Biochemist: The target is a nucleotide-binding universal stress protein of the UspA family, from Paenibacillus.

Target sequence: MLYGNILVAYDGSDISERALDTGARLAALSPEAKLKVIHVFYWPSLVIGDAFVAAPPAMAKEEYEYTQALEQKAQARALELGVEQVEVTTLQGSPAKAILNFAEESAADVIVIGSRGLSGIGELVLGSVSHNVVQHARIPVLVVK

Starting binder: QTFLELADEFIELMDKYRLYLFAVDQGVDEDELEEMLDETIREFVATRKAILTALGFGEDSLFYLAYSGEVTKENIDDQIQSFLSYVRMKRHSQ

Here is the predicted structure of the unmutated complex.
């Protein structure tokens, strides 16, 4: 089994959908392979004096509904591609750091991430998240275009 | 400008930031790198303000203040990533 613990970085964009498809198809090659999908939502930190300002309740509900929709979409797509047990997790924080930390904590053996940085001049240009992940990962990174 | 149009401009700005990161990796001249980053910061700050205004936030609101922090070379990635999360969420809601 080439990769048994596959981590996909997902944000619902077209490129991350392709990354999800790739990761799911890799996982479907072996019944023992595990697929994990991570979405990272990043709120700003706001401190006024020595007080932390919490997001209004309506915004917390909107975030929950949004992240639930993304998680359900990713889960449904993985199931459609033949991965019956997929774990989809939303984490708070800086996306690249959260992806790298989760990869270590979950013992991932490959990270699958969209390039996001495609431009007409430099098709090899990475987005800031994928750039940081490629630079700092200690396991293979499969960048999907 | 509508929120959706401004969100598209923000996505295009991400391409400029990606080009800056690529130029850093290629060892481009420091004066040119500084100019690329300064332009990206100015465009980000302006676009962020326009988006918050289009969404109906007053400049005195706590939420507006939460996203109006100073943008520096050291924090631009964090500032962009947190605002991008918000824009994607609002775009999904449209």

All structures and outcomes here are computed, not measured by experiment.

The first trial makes Y67R and R88K in the binder. Y67 rests on target P44, and R88 forms a salt bridge with target D11. What happens?

Structural biologist: By the model, binding becomes far less likely. No reliable placement emerges for the binder, so contacts cannot tell us which substitution is responsible.

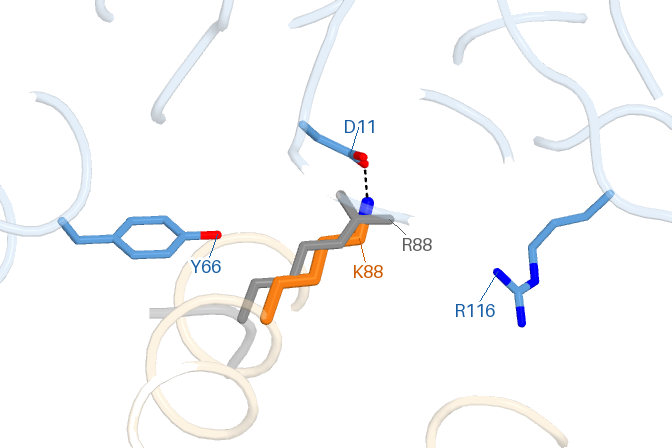
R88K near target D11, Y66 and R116, with the old side chain gray, the new one orange and target residues blue. The close-ups each come from a single predicted structure, whose polar contacts are dashed; the text follows the consensus of the predictions, so the two can differ.

Biochemist: What about R18D, in helix 1? The arginine touches target R116, L126 and G127, hydrogen-bonding to the R116 backbone.

Structural biologist: The model finds this far more likely to bind, making it the running best. The aspartate lies against target G127 and hydrogen-bonds to the backbone of target S128. Removing a positive charge beside target R116 probably relieves repulsion.

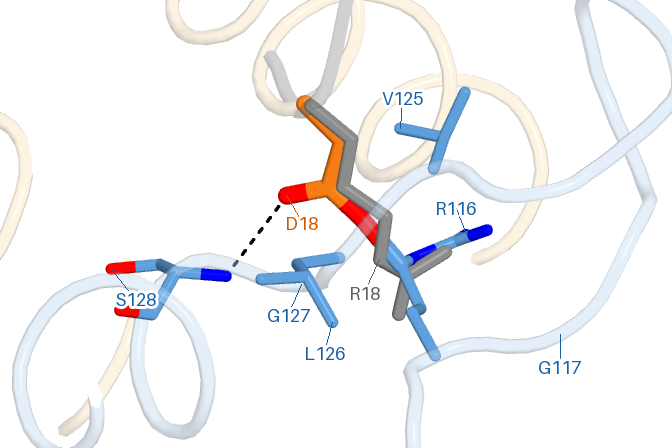
R18D beside target R116, G127 and S128.

Biochemist: Next come I11D and Y86M. Binder I11 grazes target R116, while Y86 leans on target M59.

Structural biologist: Binding is predicted to be more likely, and both carry forward. The aspartate meets target S119 through a backbone hydrogen bond, and the methionine just brushes target F41. Binder D78 also gains a hydrogen bond to target Y42. These polar contacts may help, though neither substitution is tested alone.

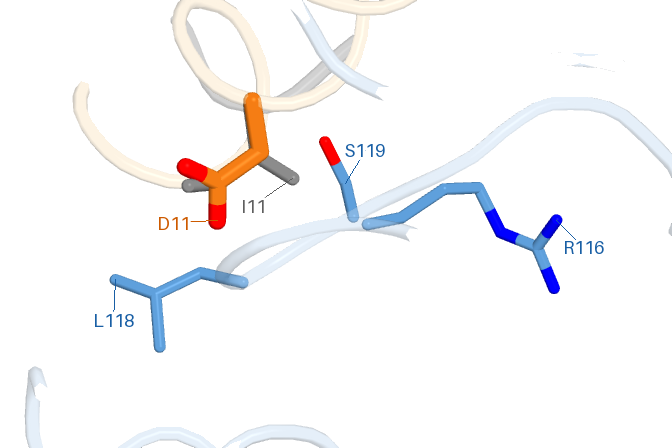
I11D with target R116, L118 and S119.

Biochemist: And M89N, in helix 4? The methionine nestles among target F41, E62, E63 and Y66.

Structural biologist: That variant is much less likely to bind, by the model, which cannot place it with confidence. Asparagine is probably too short and polar to fill that space.

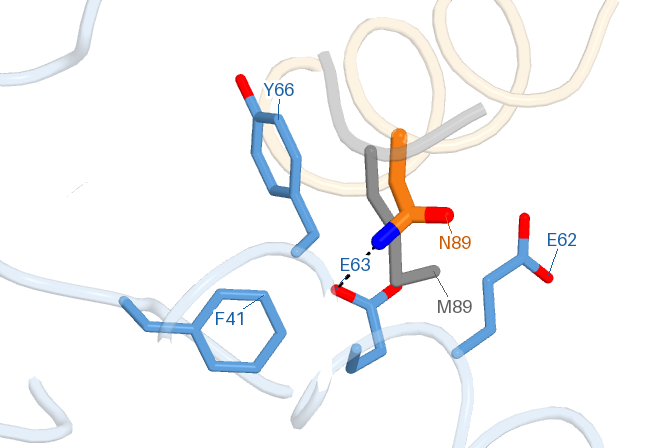
M89N among target F41, E62, E63 and Y66.

Biochemist: Suppose M89F comes with R88N, replacing the arginine that touches target D11 and L118?

Structural biologist: The predicted chance of binding drops sharply. Phenylalanine keeps the methionine's neighbours and adds target M59, but the asparagine loses the salt bridge and only skims target Y66. Hydrogen bonds to target S119 and Y42 also disappear, suggesting that the pair disturbs the wider fit.

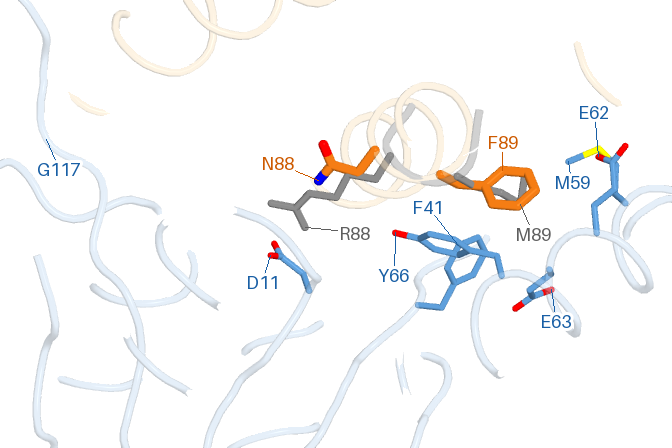
M89F and R88N with target D11, F41, M59 and Y66.

Biochemist: How about M89K with D25H? Binder D25 hydrogen-bonds to target H131, and M89 has its usual four neighbours.

Structural biologist: The model rates binding far less likely and offers no dependable arrangement. Burying lysine's charge against aromatic rings could be costly, but the histidine may contribute too.

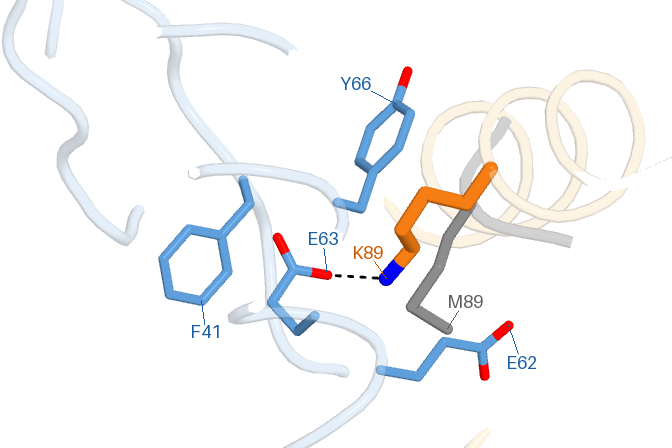
M89K with target F41, E62, E63 and Y66.

Biochemist: The next trial pairs F22E with S93H. Binder F22 lightly touches target L124, and S93 hydrogen-bonds to target E62.

Structural biologist: This pair is more likely to bind in the model and joins the running best. The glutamate grazes target V125, while the histidine packs against target E62 in place of the hydrogen bond. Shedding an underused hydrophobic ring might help, but the contacts give no clear explanation.

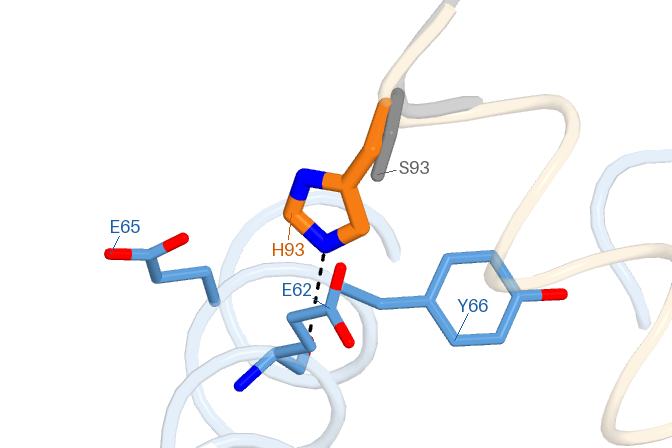
S93H near target E62, E65 and Y66.

Biochemist: What does L62E do in helix 3? The leucine has only glancing contact with target L46, I48 and V53.

Structural biologist: The modelled likelihood of binding is about the same, so leucine stays. Glutamate just reaches target V53 and P56, which suggests a peripheral position.

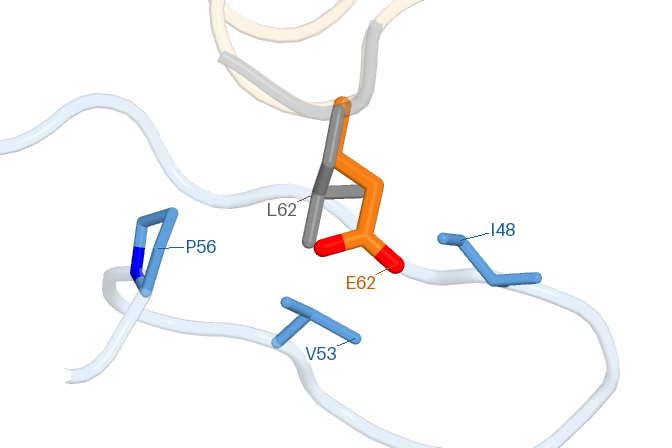
L62E near target I48, V53 and P56.

Biochemist: Then D77T and S82F, both in helix 4. D77 hydrogen-bonds to target S128, and S82 sits against target Y42 and P44.

Structural biologist: Together they make binding much less likely, by the model. Threonine holds no lasting contact, and phenylalanine adds target W43 while binder D78 loses its hydrogen bond to target Y42. Lost polar contacts, crowding by the ring, or both could be responsible.

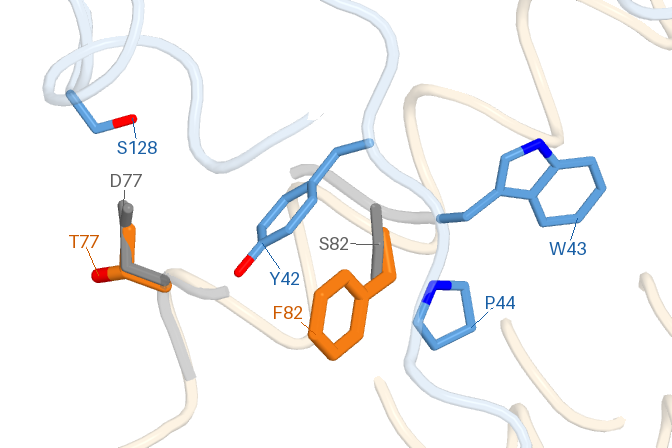
S82F and D77T with target Y42, W43, P44 and S128.

Biochemist: And D78G with K90S? Binder D78 has that bond to target Y42, while K90 touches target M59 and forms a salt bridge with target E62.

Structural biologist: Predicted binding is far less likely. Glycine scarcely reaches the tyrosine, and serine has no stable partner. Shortening both side chains removes a hydrogen bond and a charge pair, which plausibly explains the decline.

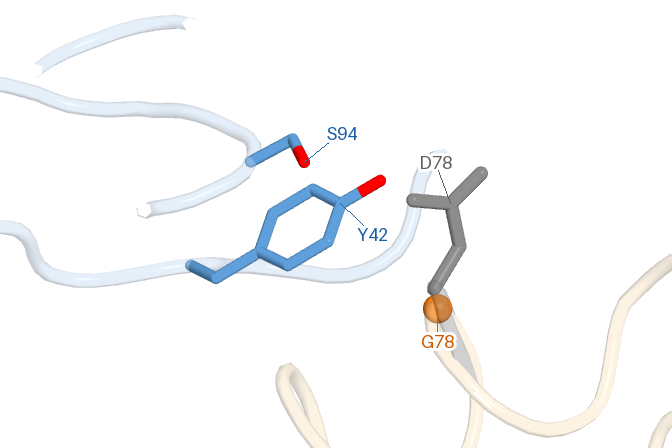
D78G beside target Y42 and S94.

Biochemist: What of Y67F and Q81E? Binder Y67 lies on target P44, and Q81 on target Y42 and P95.

Structural biologist: The model considers this less likely to bind. Phenylalanine retains target P44, whereas glutamate keeps target P95 but loses Y42. A charge may suit that ring-lined patch poorly, although its effect is not isolated.

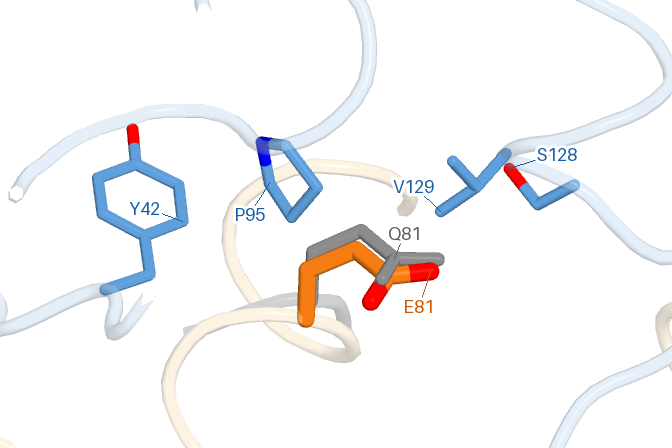
Q81E with target Y42, P95, S128 and V129.

Biochemist: Back in helix 1, take Y17D and D18N. Y17 rests on target S128. In the running best, D18 bonds to that serine's backbone and forms a salt bridge with target R116.

Structural biologist: Binding comes out less likely in the prediction. Asparagine preserves the backbone bond but not the salt bridge, and binder D17 hardly reaches target S128. Binder D77 loses its bond to that serine too, so both charge and packing may matter.

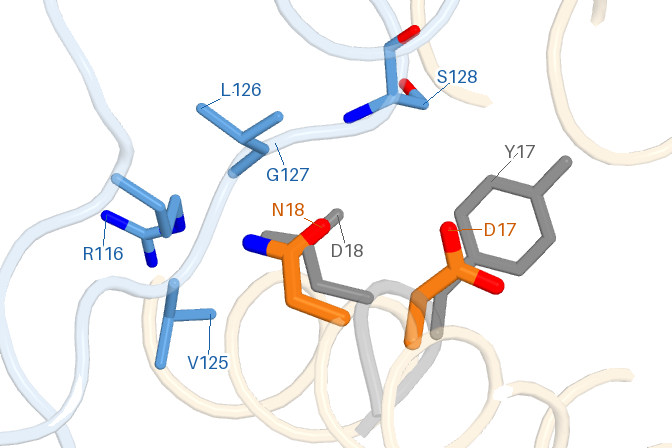
D18N and Y17D near target R116, G127 and S128.

Biochemist: How do Q81V and H92Y fare? The glutamine contacts target Y42 and P95, and the histidine target Y66.

Structural biologist: They lower the modelled chance of binding. Both keep those partners, with valine adding target V129 and tyrosine adding target A69. Losses elsewhere may outweigh this: binder L19 leaves target I121, and binder D78 no longer hydrogen-bonds to target Y42.

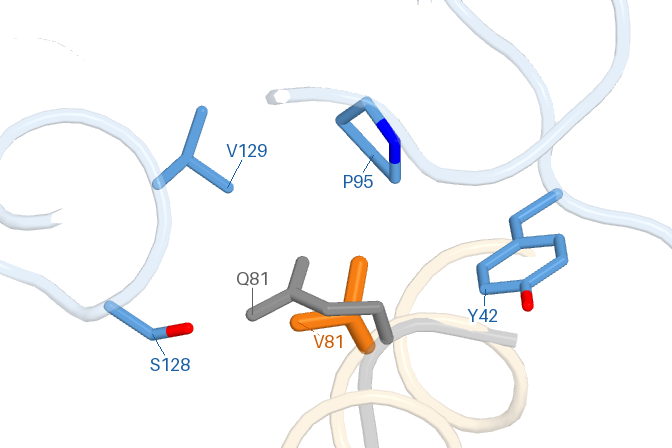
Q81V among target Y42, P95 and V129.

Biochemist: What about M89F alone, at the site lined by target F41, E62, E63 and Y66?

Structural biologist: By the model, it is far less likely to bind. The ring misses target F41, and the salt bridge from binder K90 to target E62 breaks, as does the D78 hydrogen bond to target Y42. Hydrophobicity seems insufficient here; methionine's slender, flexible shape probably matters.

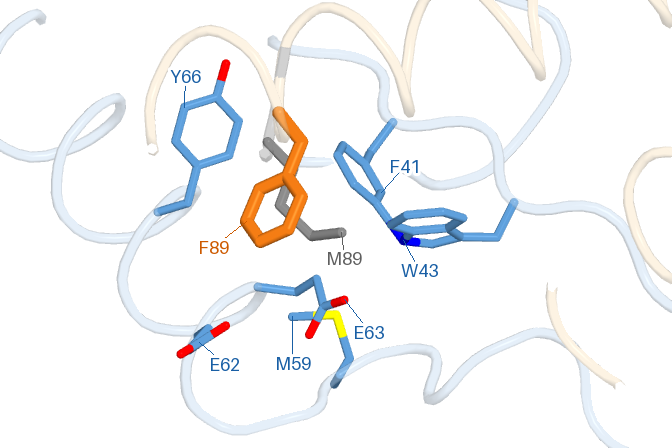
M89F with target F41, E62, E63 and Y66.

Biochemist: Next are D18L and H93N. Binder D18 engages target R116, G127 and S128, and H93 leans on target E62.

Structural biologist: Binding is less likely, according to the model. Leucine lies along target L126, G127 and S128, while asparagine hydrogen-bonds to target E62. Leucine can make neither of aspartate's polar interactions, a plausible cause that this pairing cannot confirm.

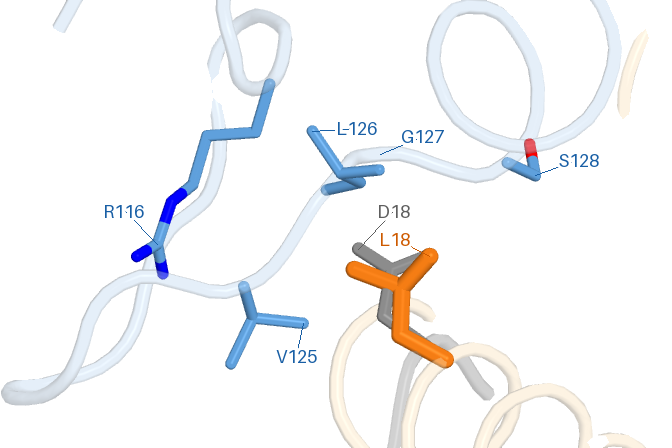
D18L beside target R116, L126, G127 and S128.

Biochemist: And R88M by itself, replacing the arginine salt-bridged to target D11?

Structural biologist: The model sees essentially no change in the chance of binding, and the running best stands. Methionine still rests against target D11, so the salt bridge appears dispensable when a long side chain maintains contact.

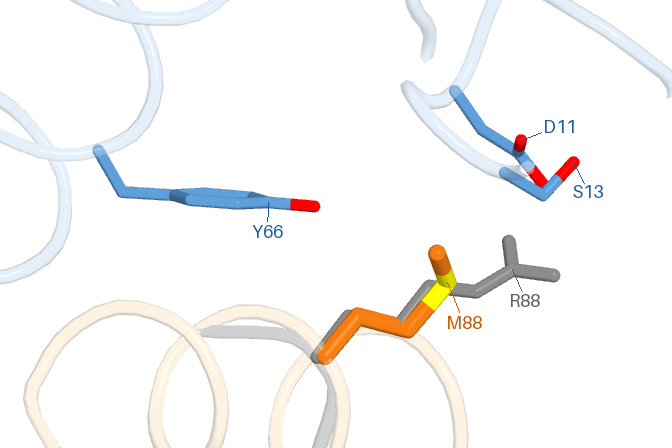
R88M near target D11, S13 and Y66.

Biochemist: What happens with M14E and D77P? Binder M14 has no persistent target contact, and D77 hydrogen-bonds to target S128.

Structural biologist: This variant is predicted to be less likely to bind. Neither new residue holds on to the target. The missing hydrogen bond may be the cost, and proline could also alter helix 4.

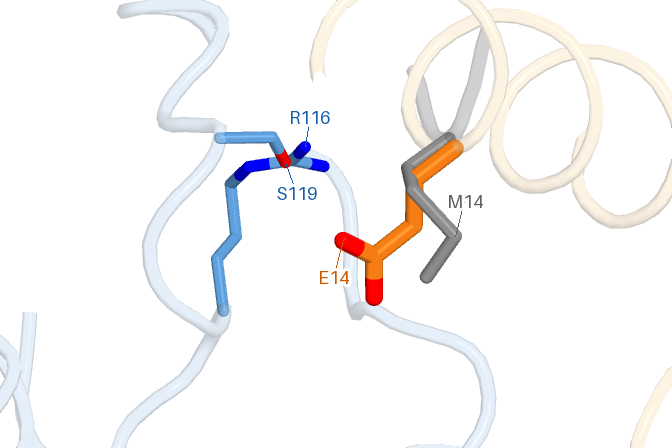
M14E near target R116 and S119.

Biochemist: Which design ranks best overall?

Structural biologist: The one carrying I11D, R18D, F22E, Y86M and S93H. By the model, it is far more likely to bind than the start, and its interface is confidently predicted.

Final binder: QTFLELADEFDELMDKYDLYLEAVDQGVDEDELEEMLDETIREFVATRKAILTALGFGEDSLFYLAYSGEVTKENIDDQIQSFLSMVRMKRHHQ

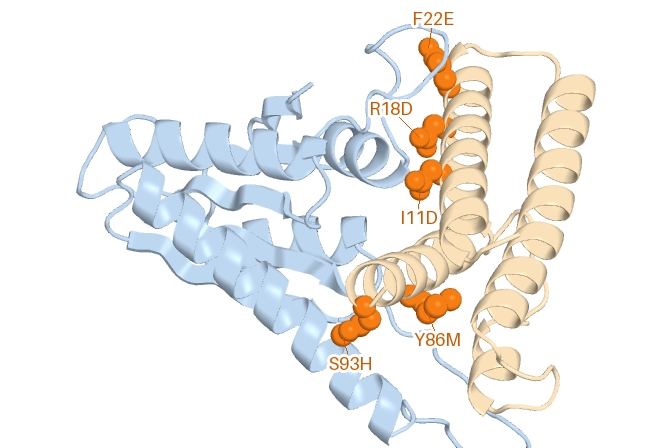
The final complex, with the target pale blue, the binder pale orange and side chains that differ from the start as orange spheres.

Biochemist: So what does this target want from a binder?

Structural biologist: In helix 1, the predictions favor aspartate at position 18, facing target R116 and the S128 backbone. Binder D15 pairs with the same arginine, Y17 and L21 cover the serine, and D25 bonds to target H131.

In helix 4, they favor flexible, hydrophobic M89 against target F41 and Y66. Paired substitutions suggest, less firmly, keeping the binder's hydrogen-bonding D77 and D78, neutral Q81, small S82 and positive K90. Binder position 88 accepts arginine or methionine, and position 62 leucine or glutamate.

They disfavor a positive charge at binder position 18, polar or aromatic replacements for M89, and extra packing gained at the expense of the hydrogen bonds to target Y42 and S128.